# Mutations in a minibinder against a bacterial Fido domain-containing protein

The binder covered a largely helical surface of a bacterial Fido domain-containing protein, where nonpolar side chains lay among arginines and glutamates. All structures were computed, and the effects on binding were inferred from those models rather than measured.

Target sequence: MGETGTGRLEPVWIEKAVALAIHDRQLAEHGGSVGTRDEGMLESALARPVHQWTYGEEDRCHLAAAYAFGIARNHPFVDGNKRTGWVLARLFLALNRIELRFEAAAAIKAMLELAAGNLSQKELADWFRAHLLSP

Starting binder sequence: EDFDSFAEFLIKVVRKYRKASPSEAPEVFEEAKKSYRRYAEERGVSSDNASELLKALLKNLRR

Predicted starting complex, target first:
Amino acid sequence: MGETGTGRLEPVWIEKAVALAIHDRQLAEHGGSVGTRDEGMLESALARPVHQWTYGEEDRCHLAAAYAFGIARNHPFVDGNKRTGWVLARLFLALNRIELRFEAAAAIKAMLELAAGNLSQKELADWFRAHLLSP
Amino acid sequence: EDFDSFAEFLIKVVRKYRKASPSEAPEVFEEAKKSYRRYAEERGVSSDNASELLKALLKNLRR
Repeated sequence: MGETGTGRLEPVWIEKAVALAIHDRQLAEHGGSVGTRDEGMLESALARPVHQWTYGEEDRCHLAAAYAFGIARNHPFVDGNKRTGWVLARLFLALNRIELRFEAAAAIKAMLELAAGNLSQKELADWFRAHLLSP
Repeated sequence: EDFDSFAEFLIKVVRKYRKASPSEAPEVFEEAKKSYRRYAEERGVSSDNASELLKALLKNLRR
């Protein structure tokens, strides 16, 4: 018997093909060495937010941040991991009907801090929460 | 110029497709492919995977 029967709405997840296409675009637009270093690490990173949701995480901002940090931590690509992670997080929120409102300068700063390793997963989730478009 | 421009592009596609009625969805999909090709041309990059990418992006969106 399962633990709980909840009316939880399952998020729309990001397909591997979409993550690969996002990475290709990051390299084409911003440079860097091509290639997937480890496809299993990519699959693991994409599964991370799914597992967190399965074990009870409801906060879409936390799940979005998990995408970013799964890619950044697992380094599935030769290059472009952190920028790809940022785009995945943004896309996940949009796929799940969560709109953000922010100044371009604030988003640039957050992405640069993520890329530099100066932004924790919790801090990124908090950043998303702070920039939610009002209901 | 556009540090976040691909994210913004994909998000706009998602929004338009979500608003489309079932009868409008095929036309919105074709428009999205055209927009993706234009986006890619402006940046000097390939758009050969447009259909595959957009199918994967929009999968499960209308459940």

The 63-residue binder had three helices. Helix 1 ran across target residues including I22, W86, R90 and L95, helix 2 met target R25 and E29, and helix 3 lay against target E15, V18 and A21. Each candidate was made from the current lead, the best design up to that point, beginning with the starting binder.

1. R63V replaced the binder's C-terminal arginine, which only grazed target P11. The predicted effect of R63V on binding was neutral. The valine made no lasting contact with the target, and the arginine had probably contributed little there. The mutation was not kept.

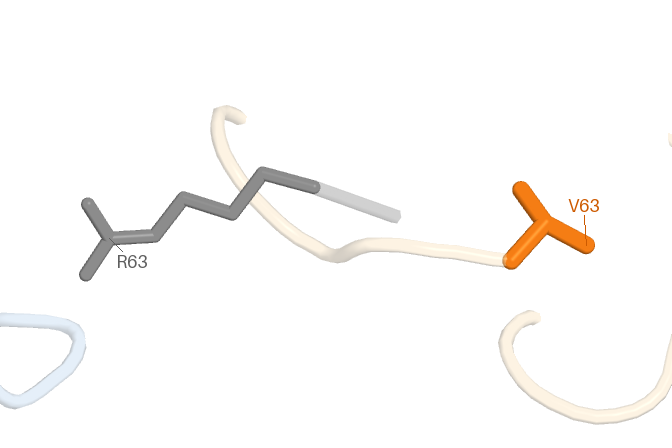
R63V with the old binder overlaid on the new pose, the old side chain gray and the new one orange; target residues, blue in close-ups, were too distant to draw here. These views use one predicted model apiece and draw its polar contacts as dashes; the discussion ignores those that don't recur across predictions.

2. A7K put a long, positively charged side chain in helix 1, where the alanine had rested against target V87 and R90. The modelled outcome was a strongly destabilized complex, and A7 was retained. The binder could not be placed reliably, so the lysine's contacts were unknown. Crowding and repulsion from target R90 were plausible causes.

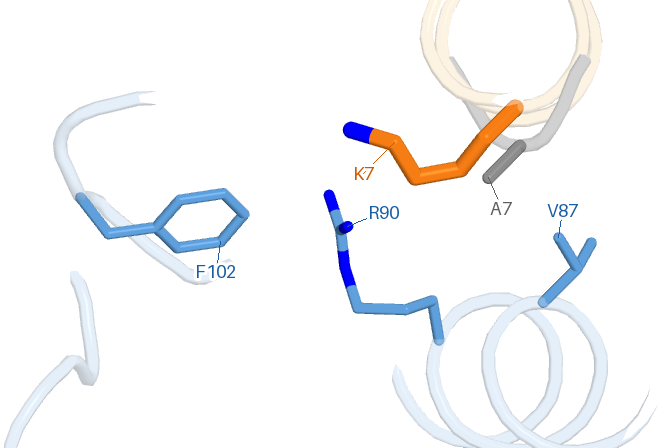
A7K with target V87, R90 and F102.

3. R18S shortened a helix 1 arginine that hydrogen-bonded to the backbone of target L95 and lay against the like-charged target R97. The change was predicted to be neutral for binding and was not adopted. The serine only brushed R97, while binder S5 gained a hydrogen bond to target E29 and binder V14 met target A94. These contacts, or relief of repulsion, may have offset the lost bond.

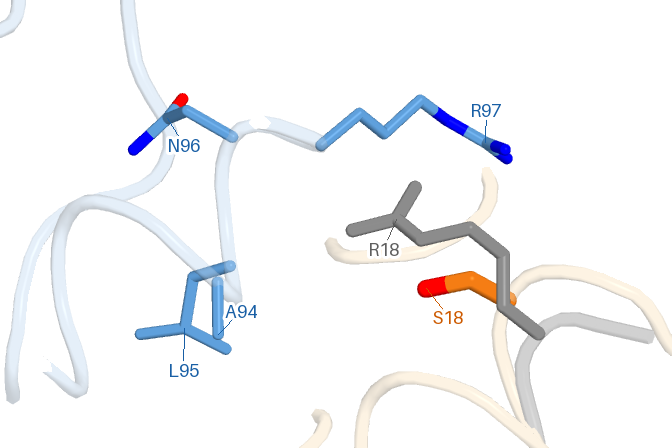
R18S with target A94, L95, N96 and R97.

4. F3Y added a hydroxyl to a helix 1 ring that sat against target A107, I108 and M111. Binding was computed to be essentially unaltered, and F3 stayed. The tyrosine kept I108 and M111 and touched target R83 instead of A107, while binder S5 hydrogen-bonded to target E29. Either aromatic ring apparently suited this patch.

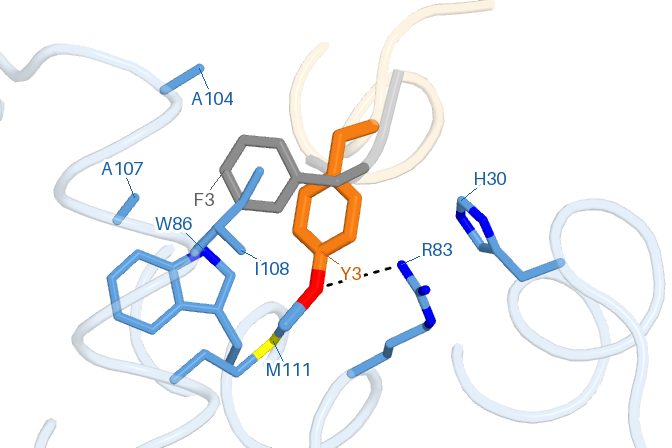
F3Y with target residues including R83, A107, I108 and M111.

5. R63L placed leucine at the binder's C-terminus, where the arginine had marginal contact with target P11. In comparison to the current lead, this candidate showed no appreciable change in predicted affinity and was set aside. Like valine, leucine found no stable partner, so its nonpolar surface probably went unused.

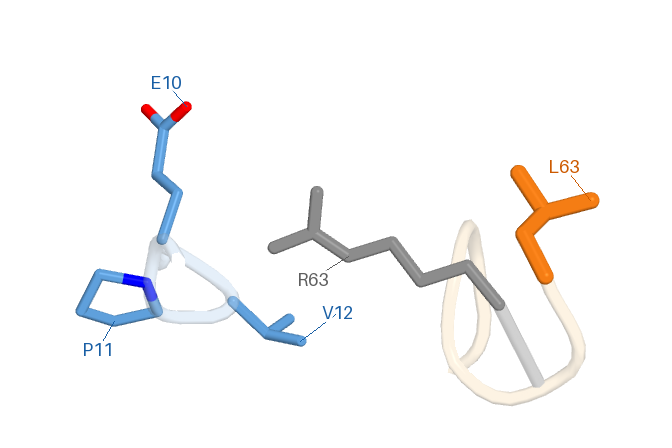
R63L with target E10, P11 and V12.

6. A56K lengthened a helix 3 alanine that lightly touched target E15, A17 and V18. Its effect on modelled binding was neutral, and it was not carried forward. The lysine lay against E15 and A17 and formed a salt bridge with E15. Binder D4 also pressed against target R90, and binder S5 hydrogen-bonded to target E29. Binder K59 already paired with E15, which may have limited the value of another positive charge.

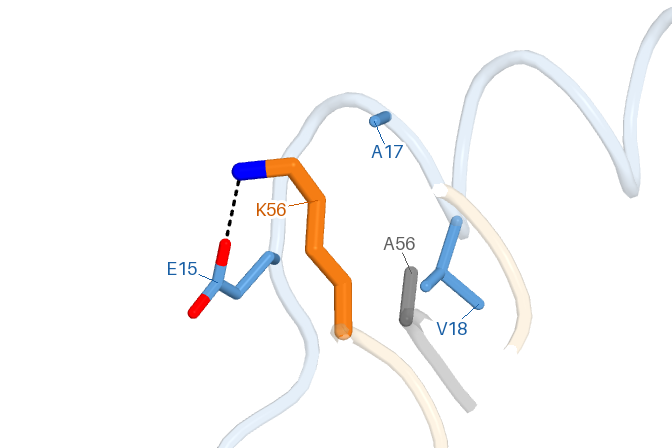
A56K with target E15, A17 and V18.

7. R18A removed most of the binder arginine that bonded to the backbone of target L95 and leaned on target R97. The mutation left the predicted stability of the complex about the same and was not kept. The alanine scarcely reached R97, and binder V14 again met target A94. As with serine, this suggested that the arginine's net contribution was small.

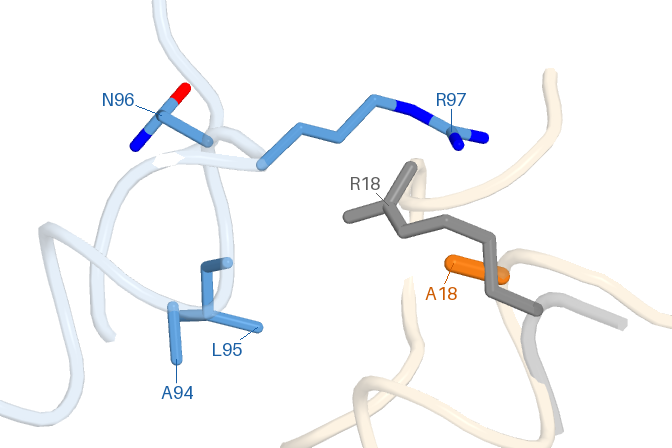
R18A with target A94, L95, N96 and R97.

8. I11V trimmed one carbon from a helix 1 isoleucine in contact with target R90 and A94. The change was predicted to help binding, and this candidate became the current lead. The valine kept A94 but no longer pressed on R90. Binder D4 gained contact with target F102, and binder F3 exchanged target A107 for R83. The smaller side chain may have let the start of the helix settle more favorably.

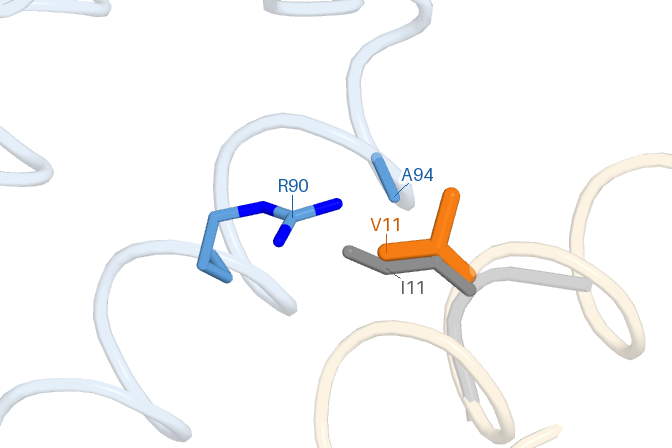
I11V with target R90 and A94.

9. D2E extended an acidic residue early in helix 1 that skimmed target H30 and R83. Weaker binding was computed, so D2 was retained. The glutamate only grazed H30, and binder D4 lost its contact with target F102. A small shift of the helix might have been responsible, since the faint contacts at position 2 did not themselves explain the loss.

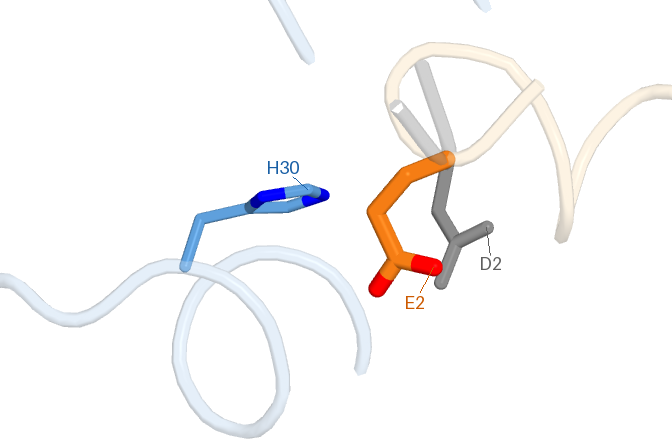
D2E with target H30.

10. R18K conserved the charge of the binder arginine, which in the current lead hydrogen-bonded to the backbones of target A94 and L95 and lay against target R97. Relative to that lead, predicted affinity was essentially unchanged, and R18 stayed. The lysine preserved the bond to L95 and the contact with R97, but not the bond to A94. Position 18 thus appeared tolerant of differences in both length and charge.

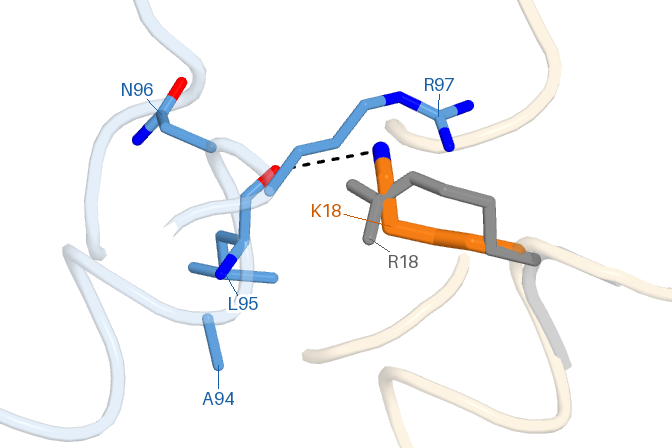
R18K with target A94, L95, N96 and R97.

11. S47D introduced a negative charge at the start of helix 3, where the serine just reached target R25. The computed effect on binding was neutral, and the mutation was dropped. The aspartate remained at the fringe of R25 without forming a salt bridge, which probably explained why the complementary charge brought no benefit.

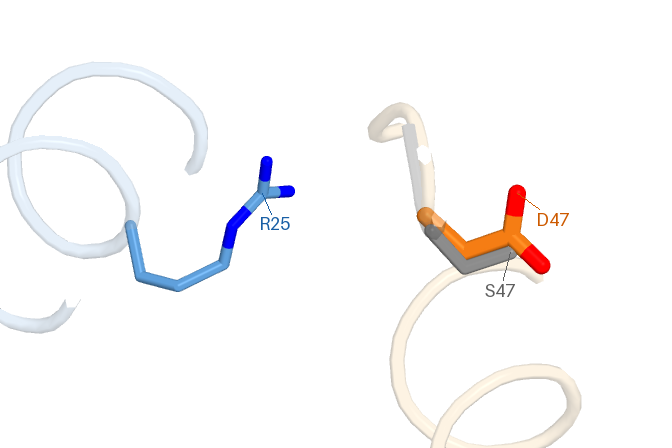
S47D with target R25.

12. A7W placed the largest aromatic side chain at the helix 1 alanine facing target V87 and R90. The predicted outcome was a less stable complex, and the candidate was rejected. The tryptophan touched both residues and target L91, and binder F6 reached target A21. However, binder D4 lost its hydrogen bond to target W86 and its contact with target F102, and binder E8 lost its salt bridge to R90. Together with A7K, this suggested that position 7 had little room for a large side chain.

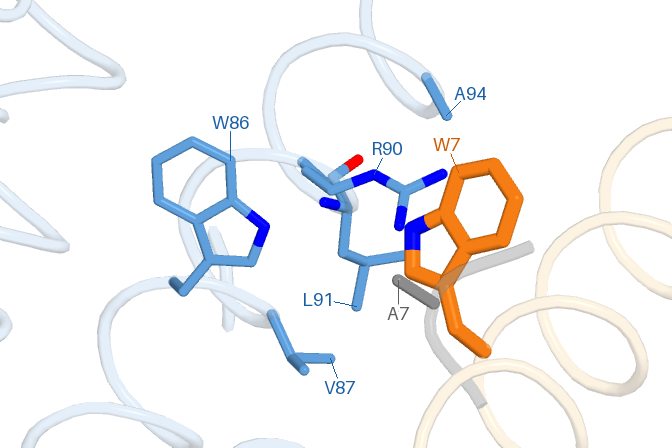
A7W with target W86, V87, R90, L91 and A94.

13. N60I exchanged a polar helix 3 residue, in slight contact with target V12 and E15, for a branched nonpolar one. The change helped modelled binding and joined I11V in the current lead. The isoleucine packed against E15, while binder K59 lost contact with that glutamate and binder R63 took over the salt bridge. Better cover of the glutamate's aliphatic portion may have contributed, although its effect could not be separated from that of the new charge pairing.

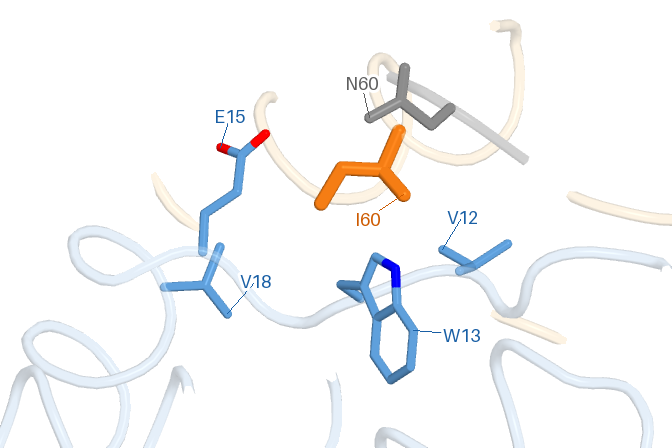
N60I with target V12, W13, E15 and V18.

14. E1D shortened the binder's N-terminal residue, which had no persistent contact with the target. Computed binding was about the same, and E1 was retained. The aspartate only brushed target I108, consistent with a terminus that contributed little to the interface.

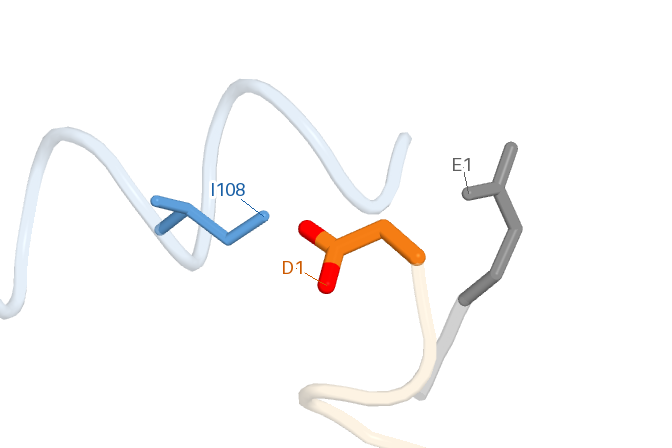
E1D with target I108.

15. D4F replaced a helix 1 aspartate that hydrogen-bonded to target W86, lay against W86 and target F102, and formed a salt bridge with target R90. Compared with the current lead, this candidate showed a large loss of predicted affinity and was discarded. The phenylalanine touched target W86, A107 and I108 but could supply neither polar interaction. Binder V11 gained contact with R90, whereas binder F3 lost I108 and binder L10 lost target L91. The ring probably both removed a polar anchor and competed with F3 for space.

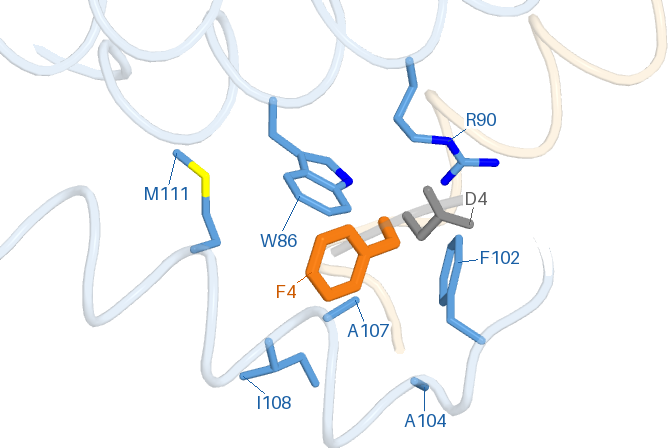
D4F with target residues including W86, R90, F102, A107 and I108.

16. V45S put a small polar residue in the loop between helices 2 and 3, where the valine rested on target A28 and E29. The predicted effect on binding was neutral, and V45 stayed. The serine hydrogen-bonded to target R25, and binder R43 came against E29, plausibly compensating for the lost valine contacts.

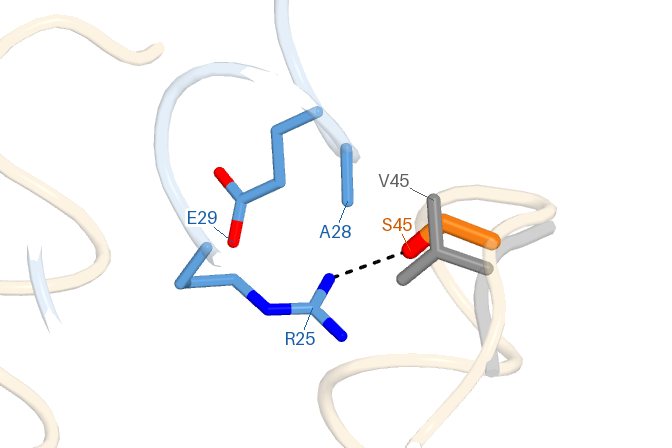
V45S with target R25, A28 and E29.

17. N49D added a negative charge to a helix 3 residue that grazed target D24. The modelled complex was about as stable as before, and the mutation was not adopted. The aspartate made only glancing contact with target A21 and R25. Binder R63 lost its salt bridge to target E15, suggesting that this pairing was not essential.

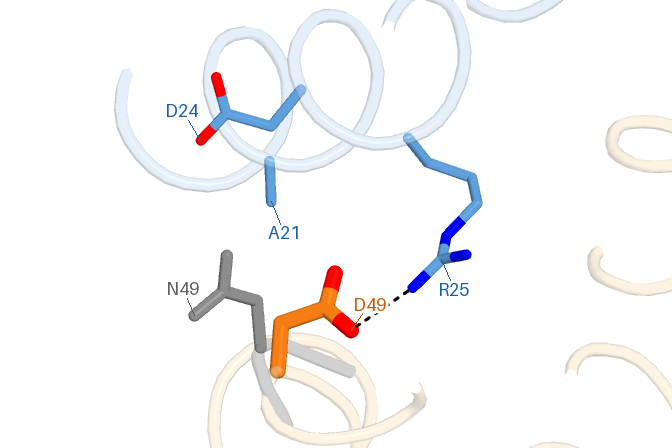
N49D with target A21, D24 and R25.

The best design overall carried I11V+N60I. Its predicted binding was far better than that of the starting binder, and its interface was modelled with confidence.

Final binder sequence: EDFDSFAEFLVKVVRKYRKASPSEAPEVFEEAKKSYRRYAEERGVSSDNASELLKALLKILRR

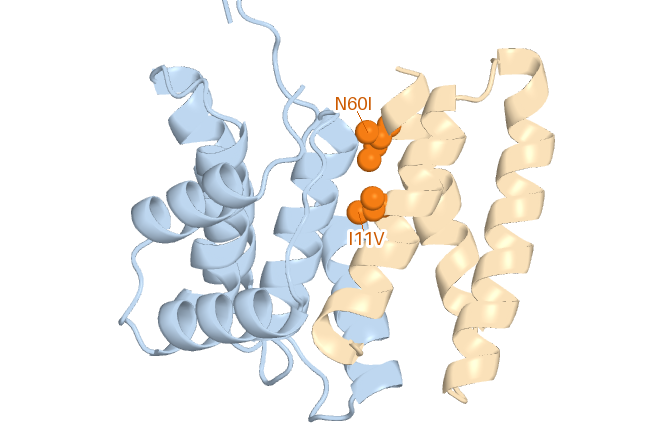
The whole final complex, with the target pale blue, the binder pale orange and the side chains of I11V+N60I as orange spheres.

Taken together, the predictions favored a binder whose first helix fitted closely around target W86, V87 and R90. They favored a small residue at binder position 7, valine over isoleucine at position 11, and aspartate at position 4 to engage W86 and R90. Either phenylalanine or tyrosine served at position 3 against target I108 and M111. On helix 3, nonpolar isoleucine was preferred to asparagine at position 60, beside target E15.

Other modelled contacts were never tested by mutation. Binder F6, L10, V14, L53, L57 and L61 covered the nonpolar surface formed by target V18, A21, I22, L91, A94 and L95. Binder E8 and R15 formed salt bridges with target R90 and E99, and binder Y36 and Y39 hydrogen-bonded to target R25 and E29, respectively.

The substitutions tried at binder positions 1, 18, 45, 47, 49, 56 and 63 made little difference to predicted binding, even when they added a hydrogen bond or salt bridge. The predictions argued against lengthening binder D2 to glutamate, placing a large side chain at position 7, especially lysine, and trading the carboxylate at position 4 for an aromatic ring.